The target was a YafQ family toxin from a bacterial type II toxin–antitoxin system of Prevotellaceae, and the sequence used may be only one domain of it. The binder was an antibody variable fragment, with a heavy chain (HC) and a light chain (LC). The site posed a mixed chemical problem. Its helices offered a greasy surface of leucine, isoleucine, valine and methionine, but lysines and glutamates lay around and between these residues. A binder therefore had to bury hydrophobic side chains without leaving charges unanswered.

Structures and outcomes alike were computed, not measured: each effect came from comparing how a structure prediction model scored the interfaces. Each design was compared with the template, the best design so far. Numbering is sequential along each chain.

Target: MELKVTTQFKKDLKRYKHHVNLMNSLEIVLCRLQEEGEVAPEYLPHPLRGDYKDCMECHVMDDFLLIWFDKSEPVIKLLRLGSHAELFGKGKKK

Starting design: VH: EVQLVESGPGLVQPSQSLSITCTVSGFSLTSNDVHWVRQSPGKGLEWLGVIKSLGNTHYNAAFISRLSITKDNSKSQVFFKMNSLQPNDTAVYYCDRMPTPYIPQGYWGQGTLVTVSA VL: DVLMTQSPLSLPVSLGDQASISCRSSQTSDLREFFSYLEWYLQKPGQSPKLLIYKESNRSYGVPDRFSGSGSGTDFTLKISRVEAEDLGVYYCFQKLLRSHTFGGGTKLEIK

Predicted complex (target, then binder):
């Protein structure tokens, strides 16, 4: 699988690039996603609904989520990295 | 003092498996990664794979179907196994500890020559 | 399938000369800014490779300050300001990015 990123994902990475534990865990997740097209079960991968139809989500660590679109074989598009509140909850702006 | 010592068979017959043991001293396998690299006249240095301190592994895609790296933390040993050897797998095989943010030094074993007879 | 192209393949010098060795990566991943590391190694005859530079520009312990590394992304350079006899051997670059770990083909630094 080939990993591609969106402009927003690059912004998310820049926000968290100094969060060492998150970036280490994210590296493990991305390595397997690139090689196998999936993440390990311990990261709790699952499909999303609604605005993220055809997207997958996993828990990278703590409250941090990775969202990707995988319906474009052989490409996986990385969409978002952030806390649950930032991506879905109170942290969002209207 | 940090040391890594490779111990291998020297000669392997075609299509058979290679097993090499890397014995380390001066550092713990529970806090350090160990990499495997080989060197051949035709291809130079090739990175083969790594076993991370937590026990997870990454392999070079060209070798992933026939390579397995494991370890025993209490014995300070890392085990390298590669299946289906062919003559072009003849090389010097190294285990090494590459630098990290906390340990900015790299250490290589002396290497072990593995010859696959033609 | 990432290639590290090292140039030159052979670099004849006189002692005291400045030497410059380059590596170029074919890596195109958008993730390289965040997950890439580059190292430089020297292999003297009959010895294992030894680390000179880690993370593009940091000298390993005991490496003289005449060695300097620079570059980022796809283009990297090792410079030796004044070559000494102990500097002769084969130099390798090594890029680590996720699962893409690749050595360069080597540069032999030798006396004219």
């Amino acid at each position: 699988m080939e990993l591609k990123v969106t402009t927003q994902f690059k912004k998310d990475l820049k926000r968290y690039k100094h969060h060492v534990n998150l970036m280490n865990s994210l590296e493990i997740v991305l390595c397997r996603l690139q090689e196998e097209g999936e993440v390990a079960p311990e990261y709790l991968p699952h499909p999303l609904r609604g605005d993220y139809k055809d997207c997958m989500e996993c828990h990278v660590m703590d409250d941090f989520l990775l969202i990707w679109f995988d319906k474009s074989e052989p490409v996986i598009k990385l969409l978002r990295l952030g806390s649950h509140a930032e991506l879905f909850g109170k942290g969002k702006k209207k | 003092e940090v040391q890594l010592v490779e111990s291998g068979p020297g000669l392997v017959q075609p299509s058979q498996s290679l097993s090499i043991t890397c014995t380390v001293s001066g550092f713990s396998l529970t806090s350090n990664d160990v990499h495997w690299v080989r060197q051949s006249p035709g291809k130079g240095l090739e990175w083969l794979g790594v076993i991370k301190s937590l026990g997870n592994t990454h392999y070079n895609a060209a070798f992933i179907s026939r390579l397995s790296i494991t370890k025993d933390n209490s014995k300070s040993q890392v085990f390298f196994k590669m299946n289906s050897l062919q003559p072009n797998d003849t090389a010097v095989y190294y285990c090494d500890r590459m630098p990290t943010p906390y340990i900015p030094q790299g250490y290589w074993g002396q290497g072990t020559l593995v010859t696959v007879s033609a | 399938d990432v290639l590290m192209t090292q140039s030159p393949l052979s670099l004849p010098v006189s002692l005291g000369d400045q030497a410059s060795i380059s590596c170029r990566s074919s890596q195109t991943s958008d993730l390289r800014e965040f997950f890439s590391y580059l190292e430089w190694y020297l292999q003297k005859p009959g010895q294992s490779p030894k680390l000179l530079i880690y993370k593009e520009s940091n000298r390993s312990y005991g490496v003289p300050d005449r060695f300097s590394g620079s570059g980022s992304g796809t283009d990297f350079t090792l410079k030796i300001s004044r070559v000494e006899a102990e500097d002769l051997g084969v130099y390798y670059c090594f890029q680590k990015l996720l699962r893409s770990h690749t050595f360069g083909g080597g540069t032999k630094l030798e006396i004219k």

In the starting design, the first template, the light chain made most of the contacts. In CDR-L1, LC Phe35 sat among target Met23, Leu26, Glu27 and Leu30, LC Phe34 lay on target Leu13 and Lys14, and LC Leu31 met target Leu3, Val5 and Leu78. LC Asp30 touched target Val5. In CDR-L3, LC Leu98 lay against target Glu27 and Cys31, and LC Arg99 paired with target Glu35. The heavy chain contributed HC His58 of CDR-H2, against target Cys31.

## Design 1: LC positions 30, 31, 34 and 99

Four light-chain mutations were combined: Asp30→Asn, Leu31→Trp, Phe34→Trp and Arg99→Ala. By the model, this design was far less likely to bind, and the template was kept. The model no longer placed the binder with confidence, so new contacts could not be read. Arg99→Ala removed the charge that had paired with target Glu35, and the two tryptophans were bulkier than the residues they replaced. Either change may have contributed, but the mutations were not separated.

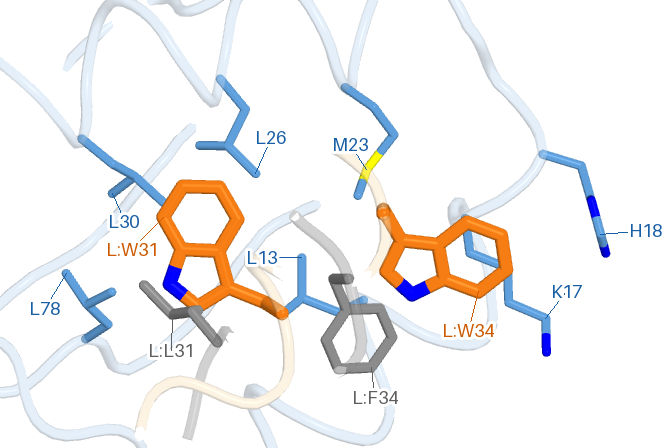
LC Leu31→Trp and Phe34→Trp near target Leu13, Met23, Leu26 and Leu30, with the old side chains in gray, the new ones in orange and the target's residues in blue. Each close-up shows one of several predicted models, with close polar atoms joined by dashes; a bond that most other predictions lack is treated as absent in the text.

## Design 2: LC positions 33, 34, 35 and 98

This design carried LC Glu33→Thr, Phe34→Arg, Phe35→Leu and Leu98→Thr. It ranked far lower than the template, which stayed in place. Again the complex had no trustworthy predicted arrangement. In the template, the two phenylalanines and LC Leu98 had covered much of the helical surface, while LC Glu33 only grazed target Lys14. A plausible reason is the loss of hydrophobic and aromatic surface, with LC Arg34 also bringing positive charge close to target Lys14. No single mutation can be blamed.

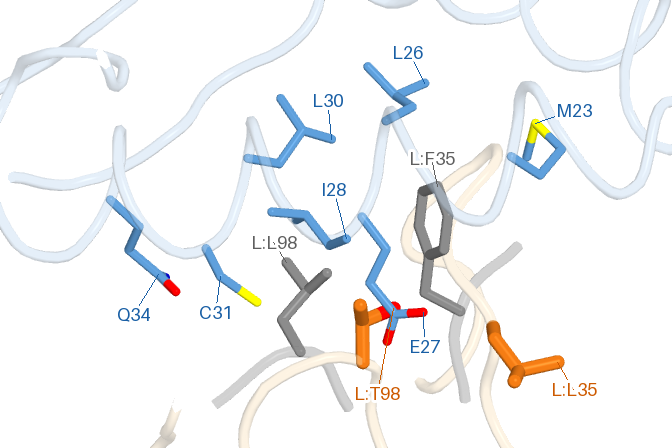
LC Phe35→Leu and Leu98→Thr, with target Met23, Leu26, Glu27, Leu30 and Cys31.

## Design 3: HC position 53

One CDR-H2 mutation was made, HC Ser53→Val. Predicted affinity increased, and the mutation was carried into a new template. Ser53 had no steady contact with the target, and Val53 made only a slight one with target Asn24. More changed around it: HC Lys52 now lay against target Glu27, LC Asp30 hydrogen-bonded to the backbone of target Val5, and LC Leu98 moved from target Glu27 to Leu30. The benefit belongs to this mutation, since it was made alone, but it probably acted through these neighbors more than through its own small contact.

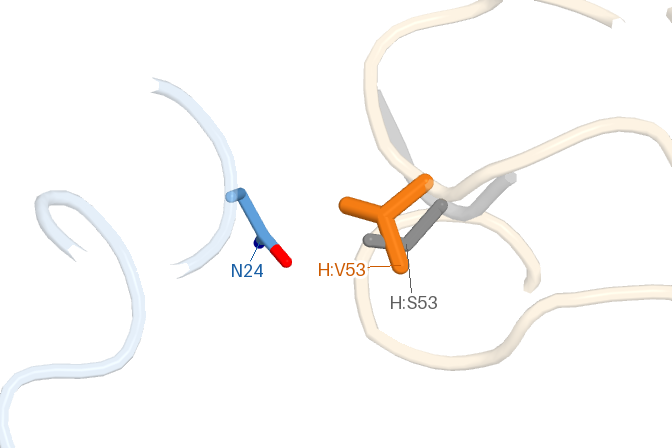
HC Ser53→Val beside target Asn24.

## Design 4: HC position 54 and LC position 35

HC Leu54→Phe in CDR-H2 was paired with LC Phe35→Arg in CDR-L1. The pair was predicted to be strongly deleterious, and the template did not change. HC Leu54 had rested on target Asn24 and Ile28, whereas Phe54 met target Phe9, Leu13 and Leu30 in a different overall pose. LC Arg35 gave up its hydrophobic surroundings for a salt bridge with target Glu36. One ion pair probably did not repay the loss of a buried aromatic ring, though the share due to HC Phe54 is unknown.

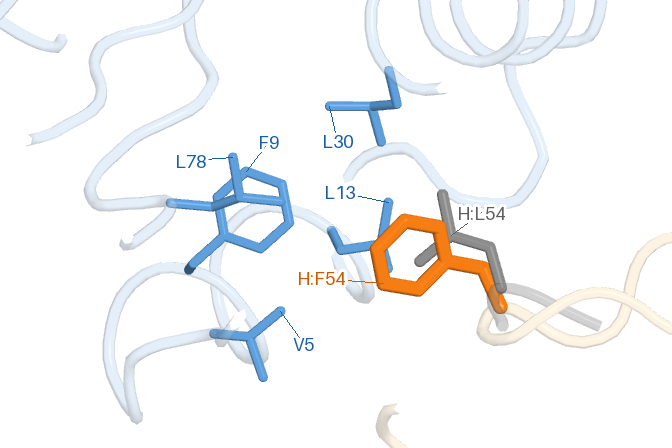
HC Leu54→Phe, with target Val5, Phe9, Leu13, Leu30 and Leu78.

## Design 5: HC position 52 and LC position 30

The mutations were HC Lys52→Arg and LC Asp30→Trp. The model ranked this design far lower, so neither was kept. In the template, HC Lys52 formed a salt bridge with target Glu27, and LC Asp30 lay by target Lys4 and Val5 with a hydrogen bond to the backbone of Val5. No confident pose replaced these contacts. Arginine keeps the positive charge of lysine, but tryptophan lacks the negative charge of aspartate beside target Lys4. That makes LC Trp30 the likelier problem, although the pair was never split.

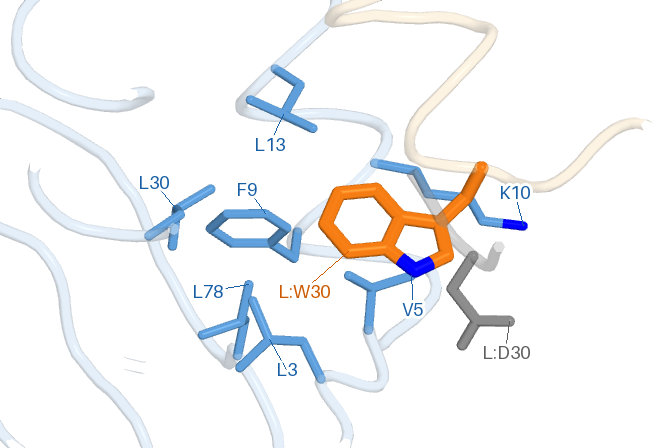
LC Asp30→Trp near target Leu3, Val5, Phe9, Leu13 and Leu30.

## Design 6: LC position 34

LC Phe34→Tyr was tested alone in CDR-L1. It was predicted to be neutral, and the template was retained. Phe34 had covered target Leu13, Lys14 and Lys17; Tyr34 kept all three and added target Met23. The two side chains share an aromatic ring and differ by one hydroxyl, which the site apparently tolerated without rewarding it.

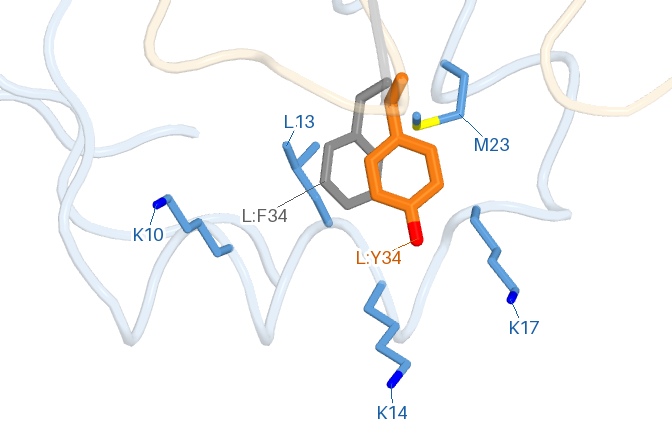
LC Phe34→Tyr, with target Lys10, Leu13, Lys14, Lys17 and Met23.

## Design 7: HC positions 101 and 105

Two CDR-H3 mutations were made together, HC Pro101→Leu and Gln105→Asp. The design was more likely to bind, by the model, and both mutations entered the template. Pro101 had made no steady contact, while Leu101 lay along target Lys17. Position 105 stayed clear of the target before and after. Nearby, HC Tyr102 reached target Val20 and LC Phe34 reached target Met23. The new contact by Leu101 offers a reasonable explanation, but an indirect effect of Asp105 was not excluded.

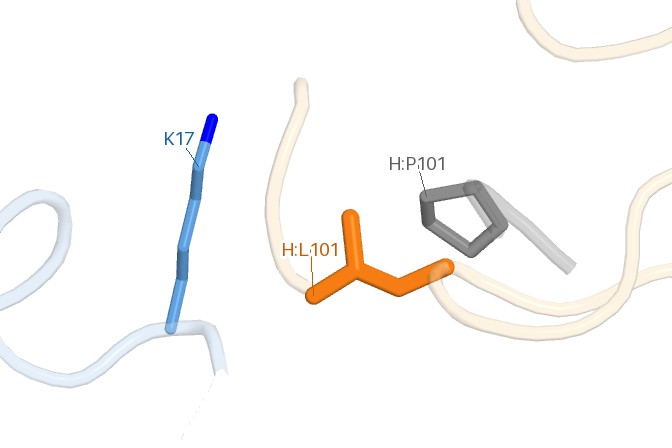
HC Pro101→Leu beside target Lys17.

## Design 8: HC position 55 and LC position 56

HC Gly55→Asp in CDR-H2 was joined to LC Glu56→Val in CDR-L2. Predicted affinity decreased greatly, and both were dropped. Neither position touched the target in either design. LC Leu31 even gained target Leu3 and Val5, and LC Arg99 gained a salt bridge with target Glu35, while LC Phe34 lost target Met23. The listed contacts do not explain so large a drop.

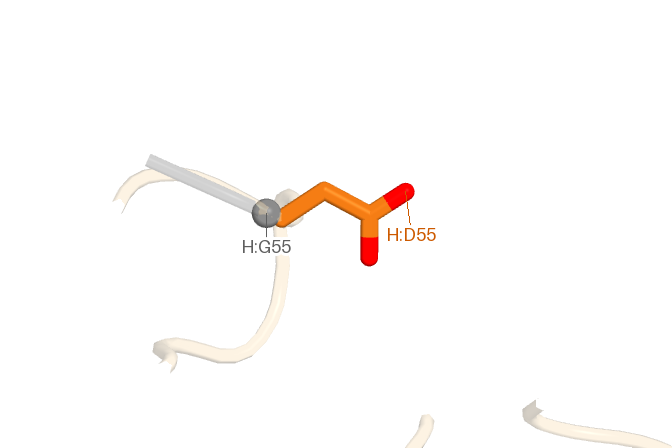
HC Gly55→Asp, with no target residue close enough to be drawn.

## Design 9: HC positions 54, 56 and 101, and LC position 99

The combination was HC Leu54→Asn, Asn56→Ser and Leu101→Phe with LC Arg99→Phe. It ranked lower than the template, which was kept. HC Leu54 gave up target Asn24 and Ile28, and Asn54 made only a slight contact with target Glu42. HC Ser56 no longer touched target Ile28, and HC Phe101 did not keep Leu101's contact with target Lys17. LC Phe99 still lay on target Cys31 and Glu35 but lost Arg99's hydrogen bond to target Gln34. New hydrogen bonds from HC His58 to target Glu35 and from HC Tyr102 to target Asn21 did not compensate. Lost hydrophobic contact in the heavy chain is one likely cause among several.

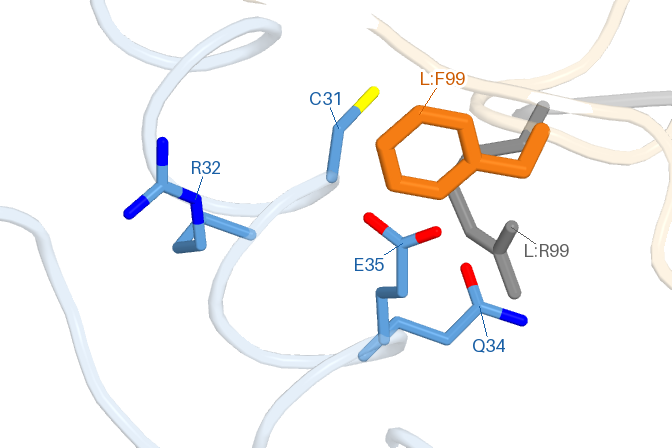
LC Arg99→Phe, with target Cys31, Arg32, Gln34 and Glu35.

## Design 10: HC position 57 and LC position 30

HC Thr57→Lys in CDR-H2 accompanied LC Asp30→Glu in CDR-L1. Together they made almost no difference to the predicted ranking, and the template stood. HC position 57 remained away from the target. LC Glu30 kept Asp30's contacts with target Lys4 and Val5, including the hydrogen bond to the backbone of Val5, and added a salt bridge with Lys4. Glutamate preserves the negative charge, which fits its acceptance here, yet the extra ion pair brought no visible gain in this pairing.

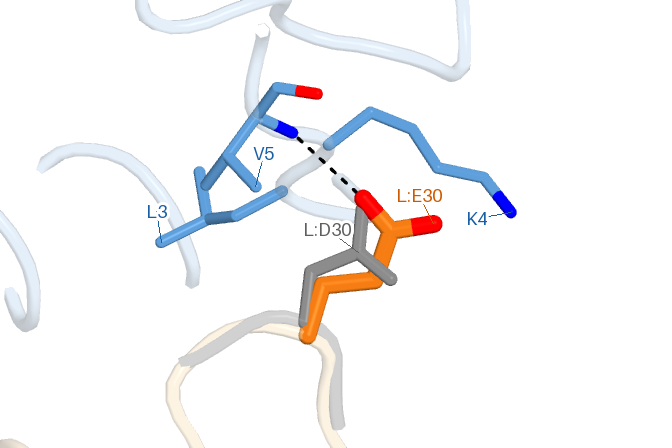
LC Asp30→Glu, with target Leu3, Lys4 and Val5.

## Design 11: HC positions 53, 56, 101 and 102

Four heavy-chain mutations were combined: Val53→Thr, Asn56→Gln, Leu101→Thr and Tyr102→Phe. The set was predicted to be deleterious, and none was adopted. HC Thr53 and Thr101 lacked the contacts that Val53 and Leu101 had made with target Asn24 and Lys17. HC Gln56 still met target Ile28, and Phe102 still met target Val20, but the hydrogen bond from Tyr102 to the backbone of target Lys17 was gone. Phenylalanine has no hydroxyl, which accounts for that loss. HC Leu54 also lost its contacts, so the decline has several possible sources.

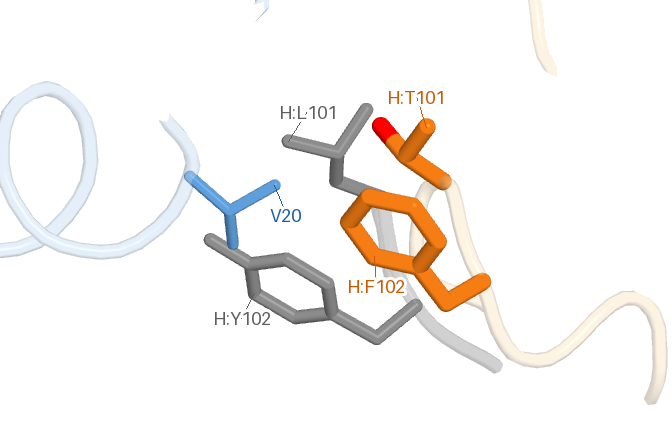
HC Leu101→Thr and Tyr102→Phe near target Val20.

## Design 12: LC positions 33 and 101

LC Glu33→Pro in CDR-L1 was combined with LC His101→Ala in CDR-L3. The model saw no meaningful change, and the template was left as it was. Glu33 had made only a marginal contact with target Lys14, which Pro33 lost, and position 101 touched nothing on the target. With so little contact at stake, a neutral result was unsurprising.

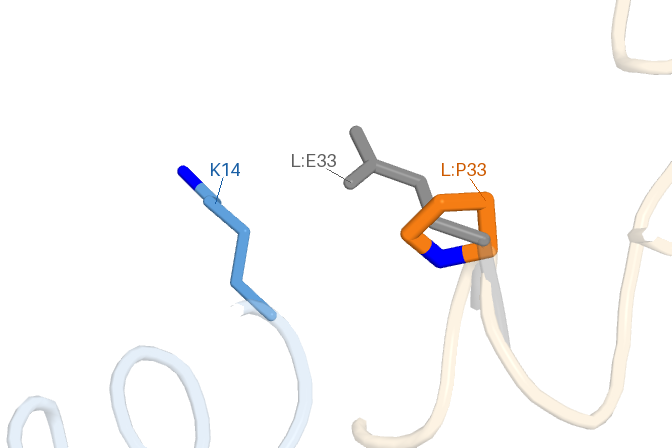
LC Glu33→Pro beside target Lys14.

## Design 13: HC position 56 and LC position 35

HC Asn56→Asp was tested with LC Phe35→Asp. The design was much less likely to bind, by the model, and was set aside. HC Asp56 still lay on target Ile28 but came close to the like charge of target Glu27. LC Asp35 lost every contact that Phe35 had made with target Met23, Leu26, Glu27 and Leu30. A small, charged side chain is a poor substitute for an aromatic ring on this greasy surface, which probably contributed, alongside possible repulsion at HC Asp56.

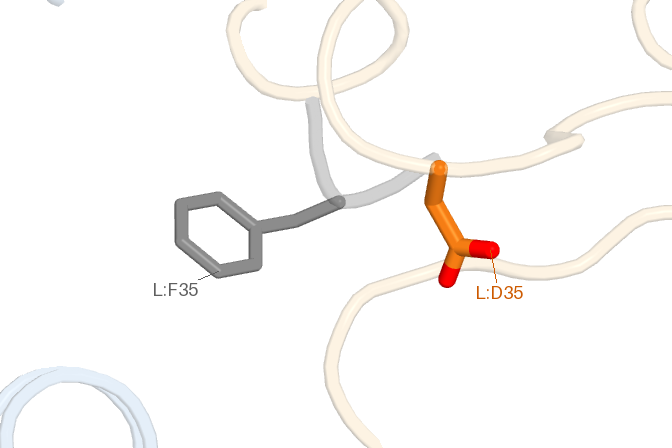
LC Phe35→Asp, with no target residue close enough to be drawn.

## Design 14: HC positions 103 and 104, and LC positions 30 and 37

HC Ile103→Val and Pro104→Asn in CDR-H3 were joined to LC Asp30→Glu and Tyr37→Gly in CDR-L1. This design ranked higher, and all four mutations entered the template. Only LC position 30 touched the target: Glu30 kept the contacts of Asp30 with target Lys4 and Val5 and added a salt bridge with Lys4. That attraction may have helped, but the same exchange had been neutral alongside HC Thr57→Lys. The other three positions had no steady contact, so the source of the gain remains open.

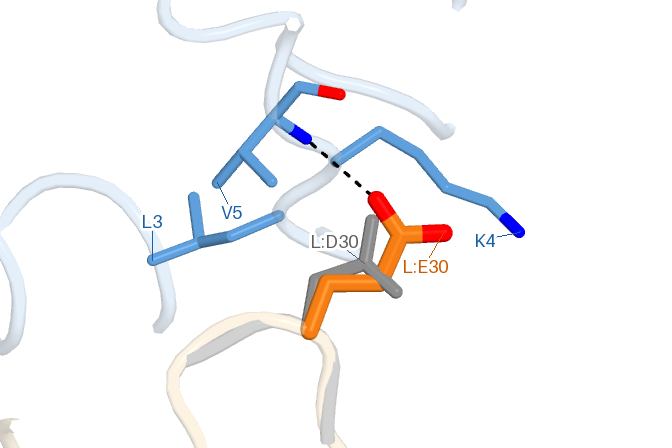
LC Asp30→Glu, with target Leu3, Lys4 and Val5.

## Design 15: HC positions 58 and 102, and LC positions 35 and 98

The last design combined HC His58→Thr and Tyr102→Phe with LC Phe35→Ala and Leu98→Ala. Its predicted affinity fell sharply, and the template was unchanged. The model offered no dependable pose. In the template, LC Phe35 and Leu98 had covered a hydrophobic stretch including target Leu30, HC His58 had met target Cys31, and HC Tyr102 had bonded to the backbone of target Lys17. Trimming two large hydrophobic side chains to alanine probably cost much of that cover, but the four effects were not isolated.

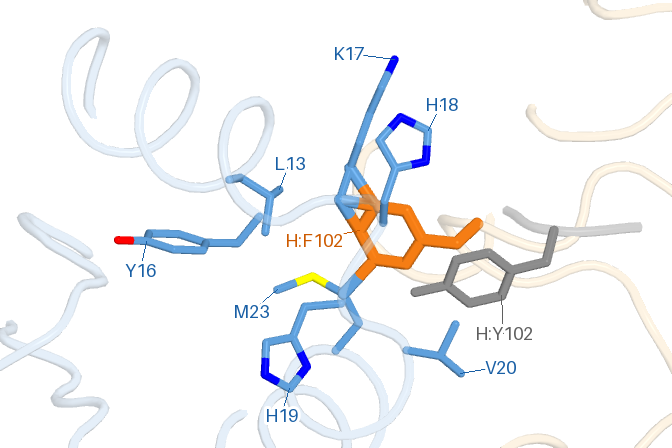
HC Tyr102→Phe near target Leu13, Lys17, His18, Val20 and Met23.

## Final design

The best design overall was Design 14, which also carried the mutations kept from Designs 3 and 7. It ranked far higher than the starting design, with a confidently predicted interface. In that model, LC Glu33 also formed a salt bridge with target Lys17.

Final design: VH: EVQLVESGPGLVQPSQSLSITCTVSGFSLTSNDVHWVRQSPGKGLEWLGVIKVLGNTHYNAAFISRLSITKDNSKSQVFFKMNSLQPNDTAVYYCDRMPTLYVNDGYWGQGTLVTVSA VL: DVLMTQSPLSLPVSLGDQASISCRSSQTSELREFFSGLEWYLQKPGQSPKLLIYKESNRSYGVPDRFSGSGSGTDFTLKISRVEAEDLGVYYCFQKLLRSHTFGGGTKLEIK

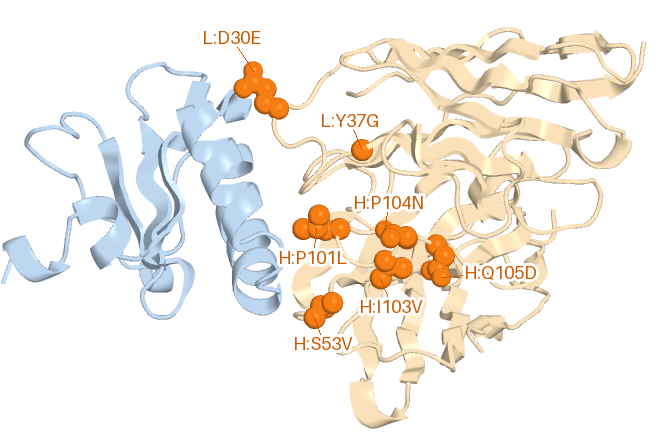
The whole final complex, with the target in pale blue, the binder in pale orange and the side chains that differ from the start as orange spheres.

## What this target wants from a binder

The predictions favor a hydrophobic core with matched charges at its edges. LC position 35 should carry a large aromatic side chain: leucine, arginine, aspartate and alanine all accompanied large losses, though always with other mutations. LC position 34 also suits an aromatic ring, with phenylalanine and tyrosine equivalent; tryptophan and arginine appeared only in failed combinations. Leucine is favored at LC position 98 and HC position 54, with less certainty because no replacement was tested alone.

Around this core, an acid suits LC position 30, facing target Lys4, and a positive charge suits HC position 52, facing target Glu27. LC Arg99 reaches the polar edge near target Gln34 and Glu35, and neither alanine nor phenylalanine improved on it in combination. In the heavy chain, valine at position 53 has the clearest support, having been tested alone. Leucine at 101 and tyrosine at 102 are reasonable choices, the latter for its hydrogen bond to the backbone of target Lys17.

The predictions advise against putting charged or small side chains in the aromatic core, and against adding an acid near target Glu27. They also urge caution at positions that do not touch the target, since Design 8 fell sharply without a contact to explain it.